Shaping a nanobody against a Bradyrhizobium DUF465 protein

The nanobody covers a mostly helical surface of its target, a DUF465 domain-containing protein from Bradyrhizobium. One stretch near the start of the target chain and another toward its end form the site, which mixes hydrophobic and charged side chains.

The target sequence, possibly one domain of the full protein: MTPKFEAEVAQLAREIKARRRYIDDQGALIDVLERDGHDVLEQRNALAKERSDLAVRIARHFRLLEQIASDDLPVRG

The starting nanobody (VHH): EVQLVESGGGVVQPGGSLRLSCAASGSISGDNFMAWYRQAPGKQRELVALIYDEGFAASADSVKGRFTISRVNAKDTVYLQMNSLRPEDTALYYCYMFTIRGGQNHRYWGQGTLVTVSS

This is the structural model for those sequences.
Amino acid sequence: MTPKFEAEVAQLAREIKARRRYIDDQGALIDVLERDGHDVLEQRNALAKERSDLAVRIARHFRLLEQIASDDLPVRG
Amino acid sequence: EVQLVESGGGVVQPGGSLRLSCAASGSISGDNFMAWYRQAPGKQRELVALIYDEGFAASADSVKGRFTISRVNAKDTVYLQMNSLRPEDTALYYCYMFTIRGGQNHRYWGQGTLVTVSS
């Protein structure tokens, strides 16, 4: 794994974690607002887009990790 | 330092199920994800599934719907539930962890657990 490639893997891992935390926090807030009688349609649509964007980043992370499989594994011996 | 120990491999008939476990020990801090890779004889090692420390997961298309990765952070353990096993799933399965700690990245591999799907 090259230093640039490893840095991209690490950066994506951090971004995915942060975006997941944001999505969870926003979902909980939206649930509270809805229980209190507010119209949350716009907020739910925005959150759905955030979930979709997160899925794209996870797919990219998966593809990067596929590229390192053979070079990163321990040598027997 | 982190050590990974896989278990749960064995011999099973086509259509059967197995559950692999990977226990992580040592000091695990910072952002991380864990994964299962596999290597069949004569083939390149391939990523099977990955899971983040907060539990979000993804899997390869070849195993989607059949394999499920899960994680119990309190036990630092990741699992691979393998259902509807096929002969082509025969491989040595490796646990993997990637961590970021103090601005440094660390990569850890287990020694592997063998899964054989044979009638």

All structures and binding outcomes here are computed predictions, not measurements. Residues are numbered sequentially along each chain, with no antibody numbering scheme. Every swap is in the binder, and each mutant is made from the parent sequence, meaning the best design so far.

Problem: Binder D31 in CDR1 forms a salt bridge with target K17. Binder Y52 in CDR2 lies against target I16, I58 and H61, hydrogen bonding to the histidine. What do D31L and Y52V do?

Solution: The mutant is a poorer predicted binder and is set aside. It has no reliable modeled pose. Losing the charge, the ring or the hydroxyl could each be responsible.

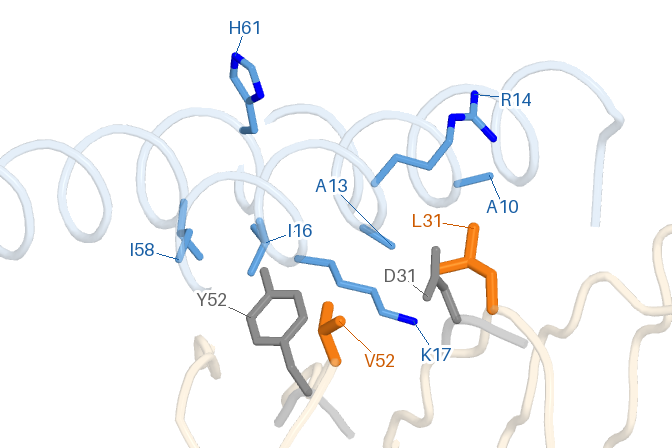
Y52V and D31L near target I16, K17, I58 and H61, with old side chains gray, new ones orange and target residues blue. These views use one predicted model apiece and draw its polar contacts as dashes; only those that persist from model to model count as bonds in the text.

Problem: In CDR2, binder L50 touches target F62 and L65, while binder D53 forms a salt bridge with target K17. How do L50G and D53N fare?

Solution: They are predicted to destabilize the complex, so the parent sequence stays. The new contacts are uncertain. Glycine removes a hydrophobic side chain and asparagine removes a charge, and either may matter.

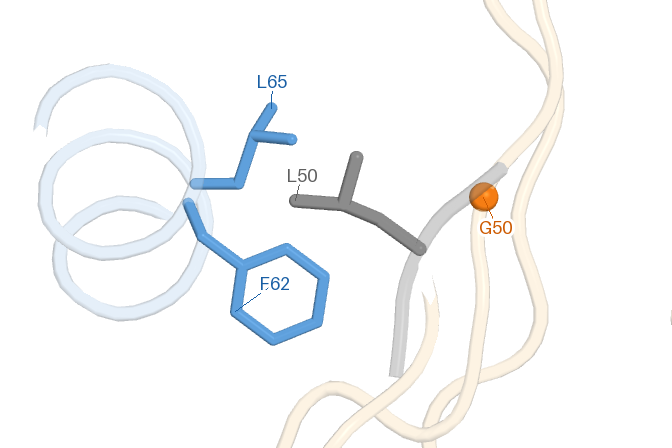
L50G beside target F62 and L65.

Problem: Binder F33 in CDR1 sits among target V9, A13, H61 and L65, and binder N105 in CDR3 touches target E6. What follows from F33M with N105V?

Solution: Predicted binding is poorer, and neither swap is kept. No dependable pose emerges. Flexible methionine may fill the patch less well than a flat ring, though the valine could also be at fault.

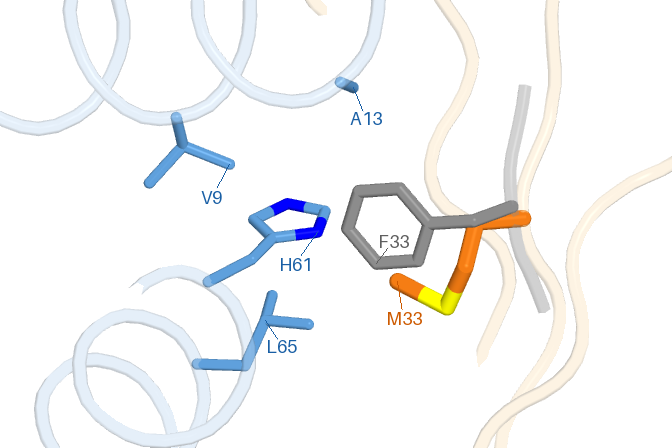
F33M among target V9, A13, H61 and L65.

Problem: Binder Y52 contacts target I16, I58 and H61, whereas binder S59, also in CDR2, only grazes target F62. What about Y52A with S59N?

Solution: This poorer predicted binder is dropped. Its placement on the target is unresolved. Alanine is the likelier cause because the tyrosine has more contact to lose, but the pair does not isolate it.

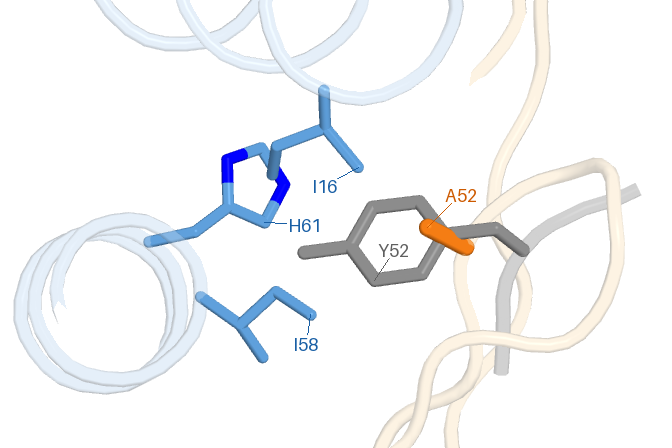
Y52A with target I16, I58 and H61.

Problem: Binder E54 in CDR2 rests against target K17 and R20. What does shortening it with E54D do?

Solution: The swap is predicted to stabilize the complex and enters the parent sequence. D54 forms a salt bridge with target R20, while binder W109 loses its packing against target D72. The shorter side chain plausibly positions the same negative charge better for the arginine.

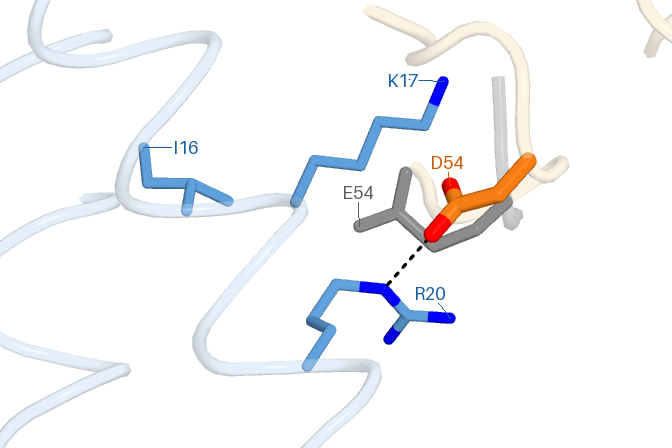
E54D near target I16, K17 and R20.

Problem: Binder D31 pairs with target K17, and binder F56 in CDR2 lies against target R20 and I58. What is the effect of D31Q and F56H?

Solution: The mutant is a better predicted binder, and both swaps carry forward. Q31 gives up the salt bridge but touches target K17 and hydrogen bonds to the backbone of target A13. H56 keeps the phenylalanine's partners. The new hydrogen bond may explain the gain, although neither swap is tested alone.

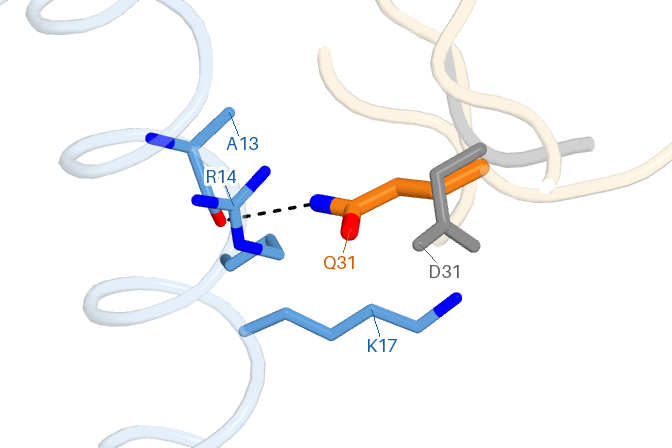
D31Q beside target A13, R14 and K17.

Problem: Binder Q31 engages target A13 and K17, binder Y52 meets target I16, I58 and H61, and binder I100 in CDR3 touches target A10. How do Q31A, Y52T and I100V fare together?

Solution: They are predicted to destabilize the complex greatly and are discarded. The mutant cannot be placed with confidence. All three side chains shrink, so several contacts probably weaken at once.

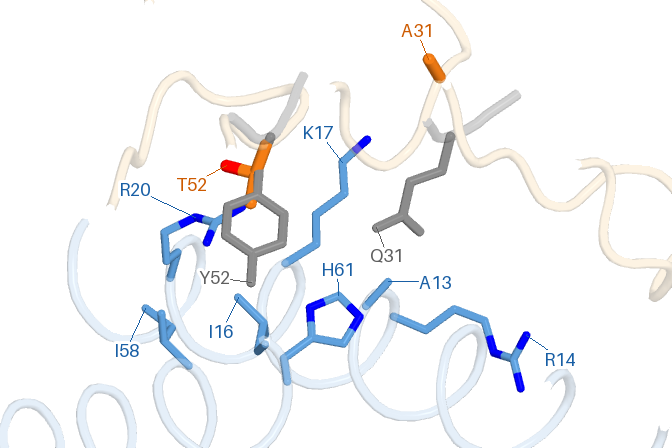
Y52T and Q31A, overlaid on the parent's pose, near target A13, I16, K17, I58 and H61.

Problem: Binder A57 in CDR2 and T99 in CDR3 make no consistent target contact. Binder R107 in CDR3 touches target M1 and forms a salt bridge with target E6. What do A57S, T99L and R107Q change?

Solution: Predicted binding is about the same, and the parent sequence stands. S57 and L99 still lack steady partners, while Q107 keeps target M1 and hydrogen bonds to target E6, perhaps standing in for the salt bridge. Elsewhere, packing gained at target I68 may offset packing lost at target L65 and P74.

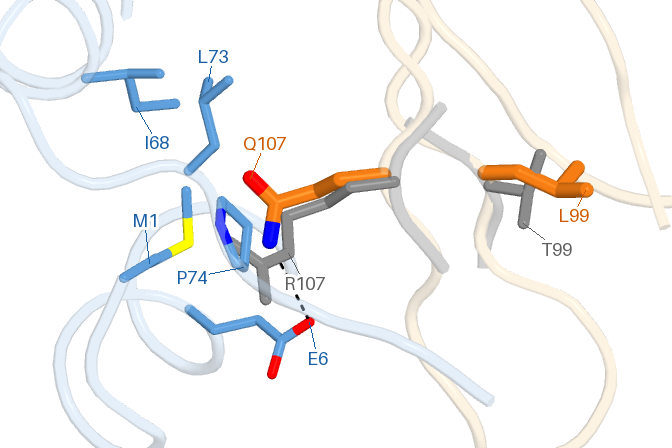
R107Q and T99L with target M1, E6, I68, L73 and P74.

Problem: Binder Q31 hydrogen bonds to the backbone of target A13, and binder D54 pairs with target R20. What happens with Q31I and D54E?

Solution: Predicted stability is essentially unchanged, so neither is adopted. I31 lies against target A13, R14 and K17, and E54 touches target R20 without the salt bridge. Isoleucine's packing, or a new hydrogen bond from binder N105 to target E6, may make up for the lost polar contacts.

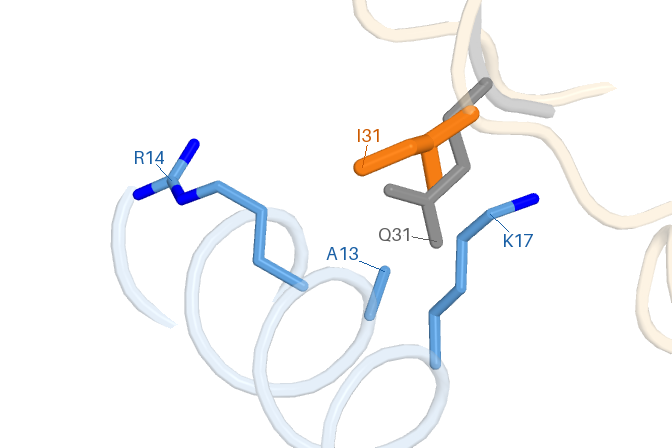
Q31I beside target A13, R14 and K17.

Problem: Binder F33 contacts target V9, A13, H61 and L65, while binder R107 reaches target M1 and E6. What comes of F33H with R107Y?

Solution: The result is a far poorer predicted binder and is not kept. H33 only brushes target A13, and Y107 touches target E6 with no charge to pair. Binder Q31 loses its backbone hydrogen bond, and binder F98 and N105 lose target E6. The smaller, polar histidine probably suits this largely hydrophobic patch badly, though R107Y may contribute.

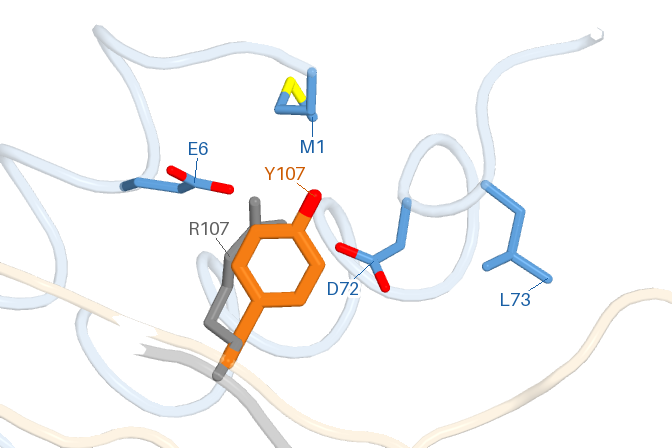
R107Y near target M1, E6, D72 and L73.

Problem: Binder Y52 packs between target I16, I58 and H61 and hydrogen bonds to the last. What if Y52F removes just its hydroxyl?

Solution: This swap alone is predicted to destabilize the complex severely, and tyrosine stays. No trustworthy pose shows the new contacts, but so minimal a change suggests that the hydrogen bond to target H61 is important.

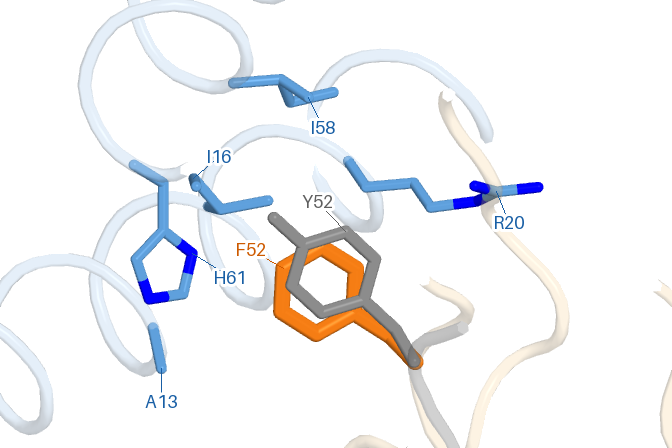
Y52F among target A13, I16, R20, I58 and H61.

Problem: The ring of binder Y52 touches target I16 and I58 as well as H61. How does the branched aliphatic side chain of Y52I do?

Solution: It gives a much poorer predicted binder, leaving the parent sequence in place. The pose is again uncertain. Isoleucine has neither ring nor hydroxyl, and hydrophobicity alone appears insufficient here.

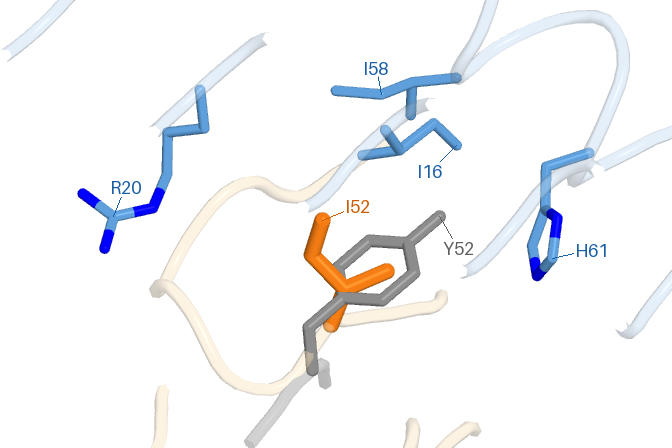
Y52I with target I16, R20, I58 and H61.

Problem: Binder Y52 combines packing against target I16, I58 and H61 with a hydrogen bond to that histidine. What does an acidic side chain do in Y52E?

Solution: The swap is predicted to destabilize the complex, less severely than Y52F or Y52I, and is rejected. E52 keeps a hydrogen bond to target H61 but loses the packing. The position seems to need both, which tyrosine supplies.

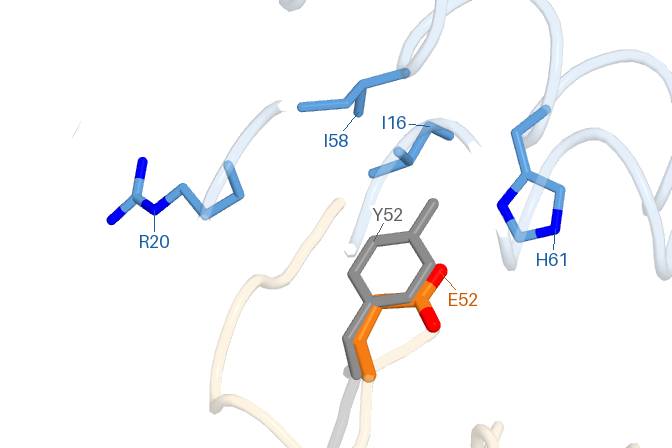
Y52E near target I16, R20, I58 and H61.

Problem: Binder Y96 in CDR3 makes only glancing contact with target M1, L65 and I68. What does Y96F do?

Solution: It is predicted to be roughly neutral and is not retained. F96 rests against target I68, binder W109 regains packing with target D72, and binder L50 loses target L65. This hydroxyl, with no hydrogen bond to the target, appears dispensable.

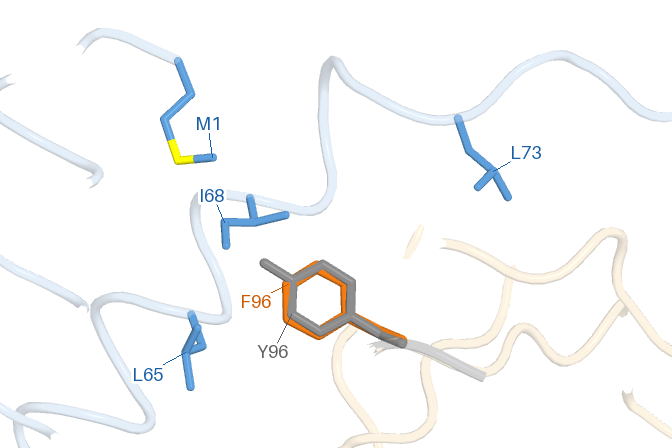
Y96F beside target M1, L65, I68 and L73.

Problem: Binder H56 touches target R20 and I58, binder H106 in CDR3 has no regular partner, and binder R107 engages target M1 and E6. What follows from H56L, H106Y and R107Q?

Solution: Together they are predicted to stabilize the complex, and all join the parent sequence. L56 keeps the same partners, Y106 skims target E6, and Q107 retains target M1 without the salt bridge. The contacts do not explain the gain. Leucine may suit target I58 better, but no swap can be credited individually.

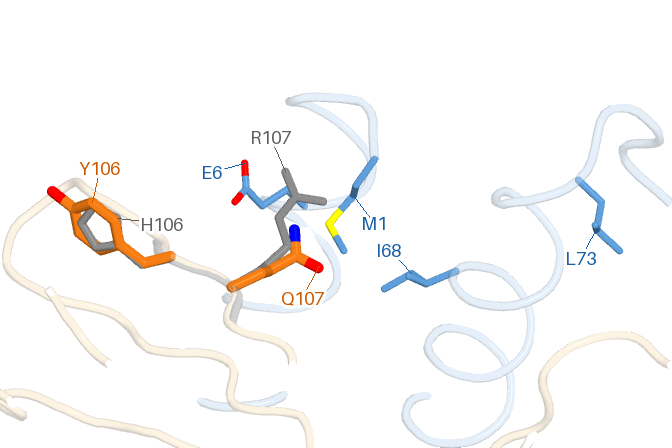
R107Q and H106Y near target M1, E6, I68 and L73.

Problem: Binder F33 still sits against target V9, A13, H61 and L65. What does F33N do on its own?

Solution: The mutant is a far poorer predicted binder, so phenylalanine remains. N33 scarcely reaches target A13. Binder F98 trades target M1, E6 and A10 for target A13 and H61, as though moving into the vacated space. A small polar side chain apparently cannot cover this patch.

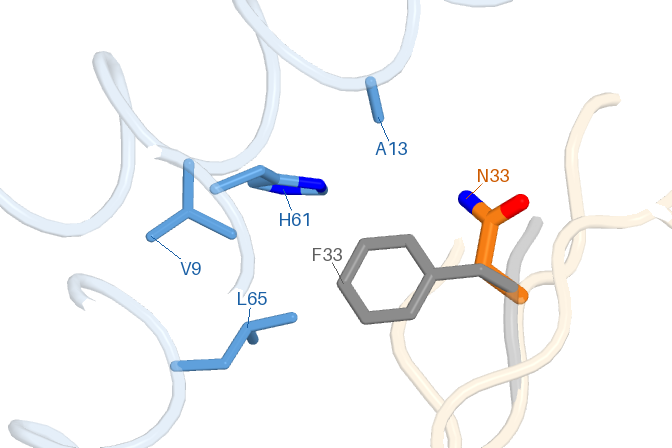
F33N among target V9, A13, H61 and L65.

Problem: Binder Q31 hydrogen bonds to the backbone of target A13 and touches target R14 and K17. Binder Y96 lightly meets target M1, L65 and I68. How do Q31E and Y96R fare?

Solution: They are predicted to destabilize the complex and are left out. E31 forms a salt bridge with target K17, and R96 touches target I68 and hydrogen bonds to its backbone. Binder F98, however, leaves target M1, E6 and A10 for target L65 and I68. That shift and the lost glutamine contacts may outweigh the new bonds.

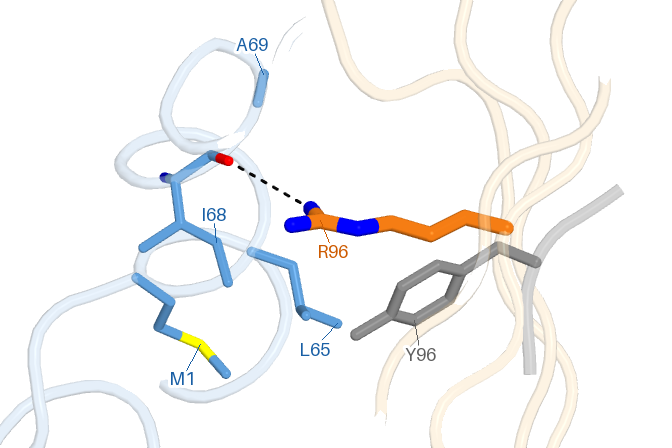
Y96R beside target M1, L65, I68 and A69.

The best design overall carries D31Q, E54D, F56L (by way of histidine), H106Y and R107Q. It is a far better predicted binder than the start, and its interface is modeled with moderate confidence.

Its sequence: EVQLVESGGGVVQPGGSLRLSCAASGSISGQNFMAWYRQAPGKQRELVALIYDDGLAASADSVKGRFTISRVNAKDTVYLQMNSLRPEDTALYYCYMFTIRGGQNYQYWGQGTLVTVSS

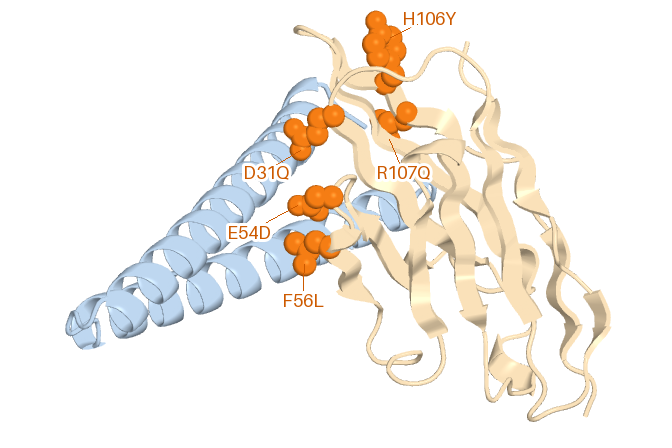
The final complex, with the target pale blue, the binder pale orange and side chains that differ from the start as orange spheres.

The predictions favor a binder built around two aromatic residues. Y52 supplies both packing and a hydrogen bond to target H61, and F33 covers target V9, A13, H61 and L65. Around them, binder L47, L50, A58 and A60 surround target F62, and binder F98 spans target M1, E6, V9 and A10, although none of these is tested alone.

Toward target K17 and R20, the favored design has aspartates at binder positions 53 and 54, with the clearest evidence for D54. Glutamine at binder position 31 and leucine at 56 are favored as parts of combined swaps, and position 107 does not appear to need a positive charge. The predictions argue against replacing Y52, even with phenylalanine, against smaller polar residues at position 33, and against assuming that an added salt bridge will repay the packing lost around it.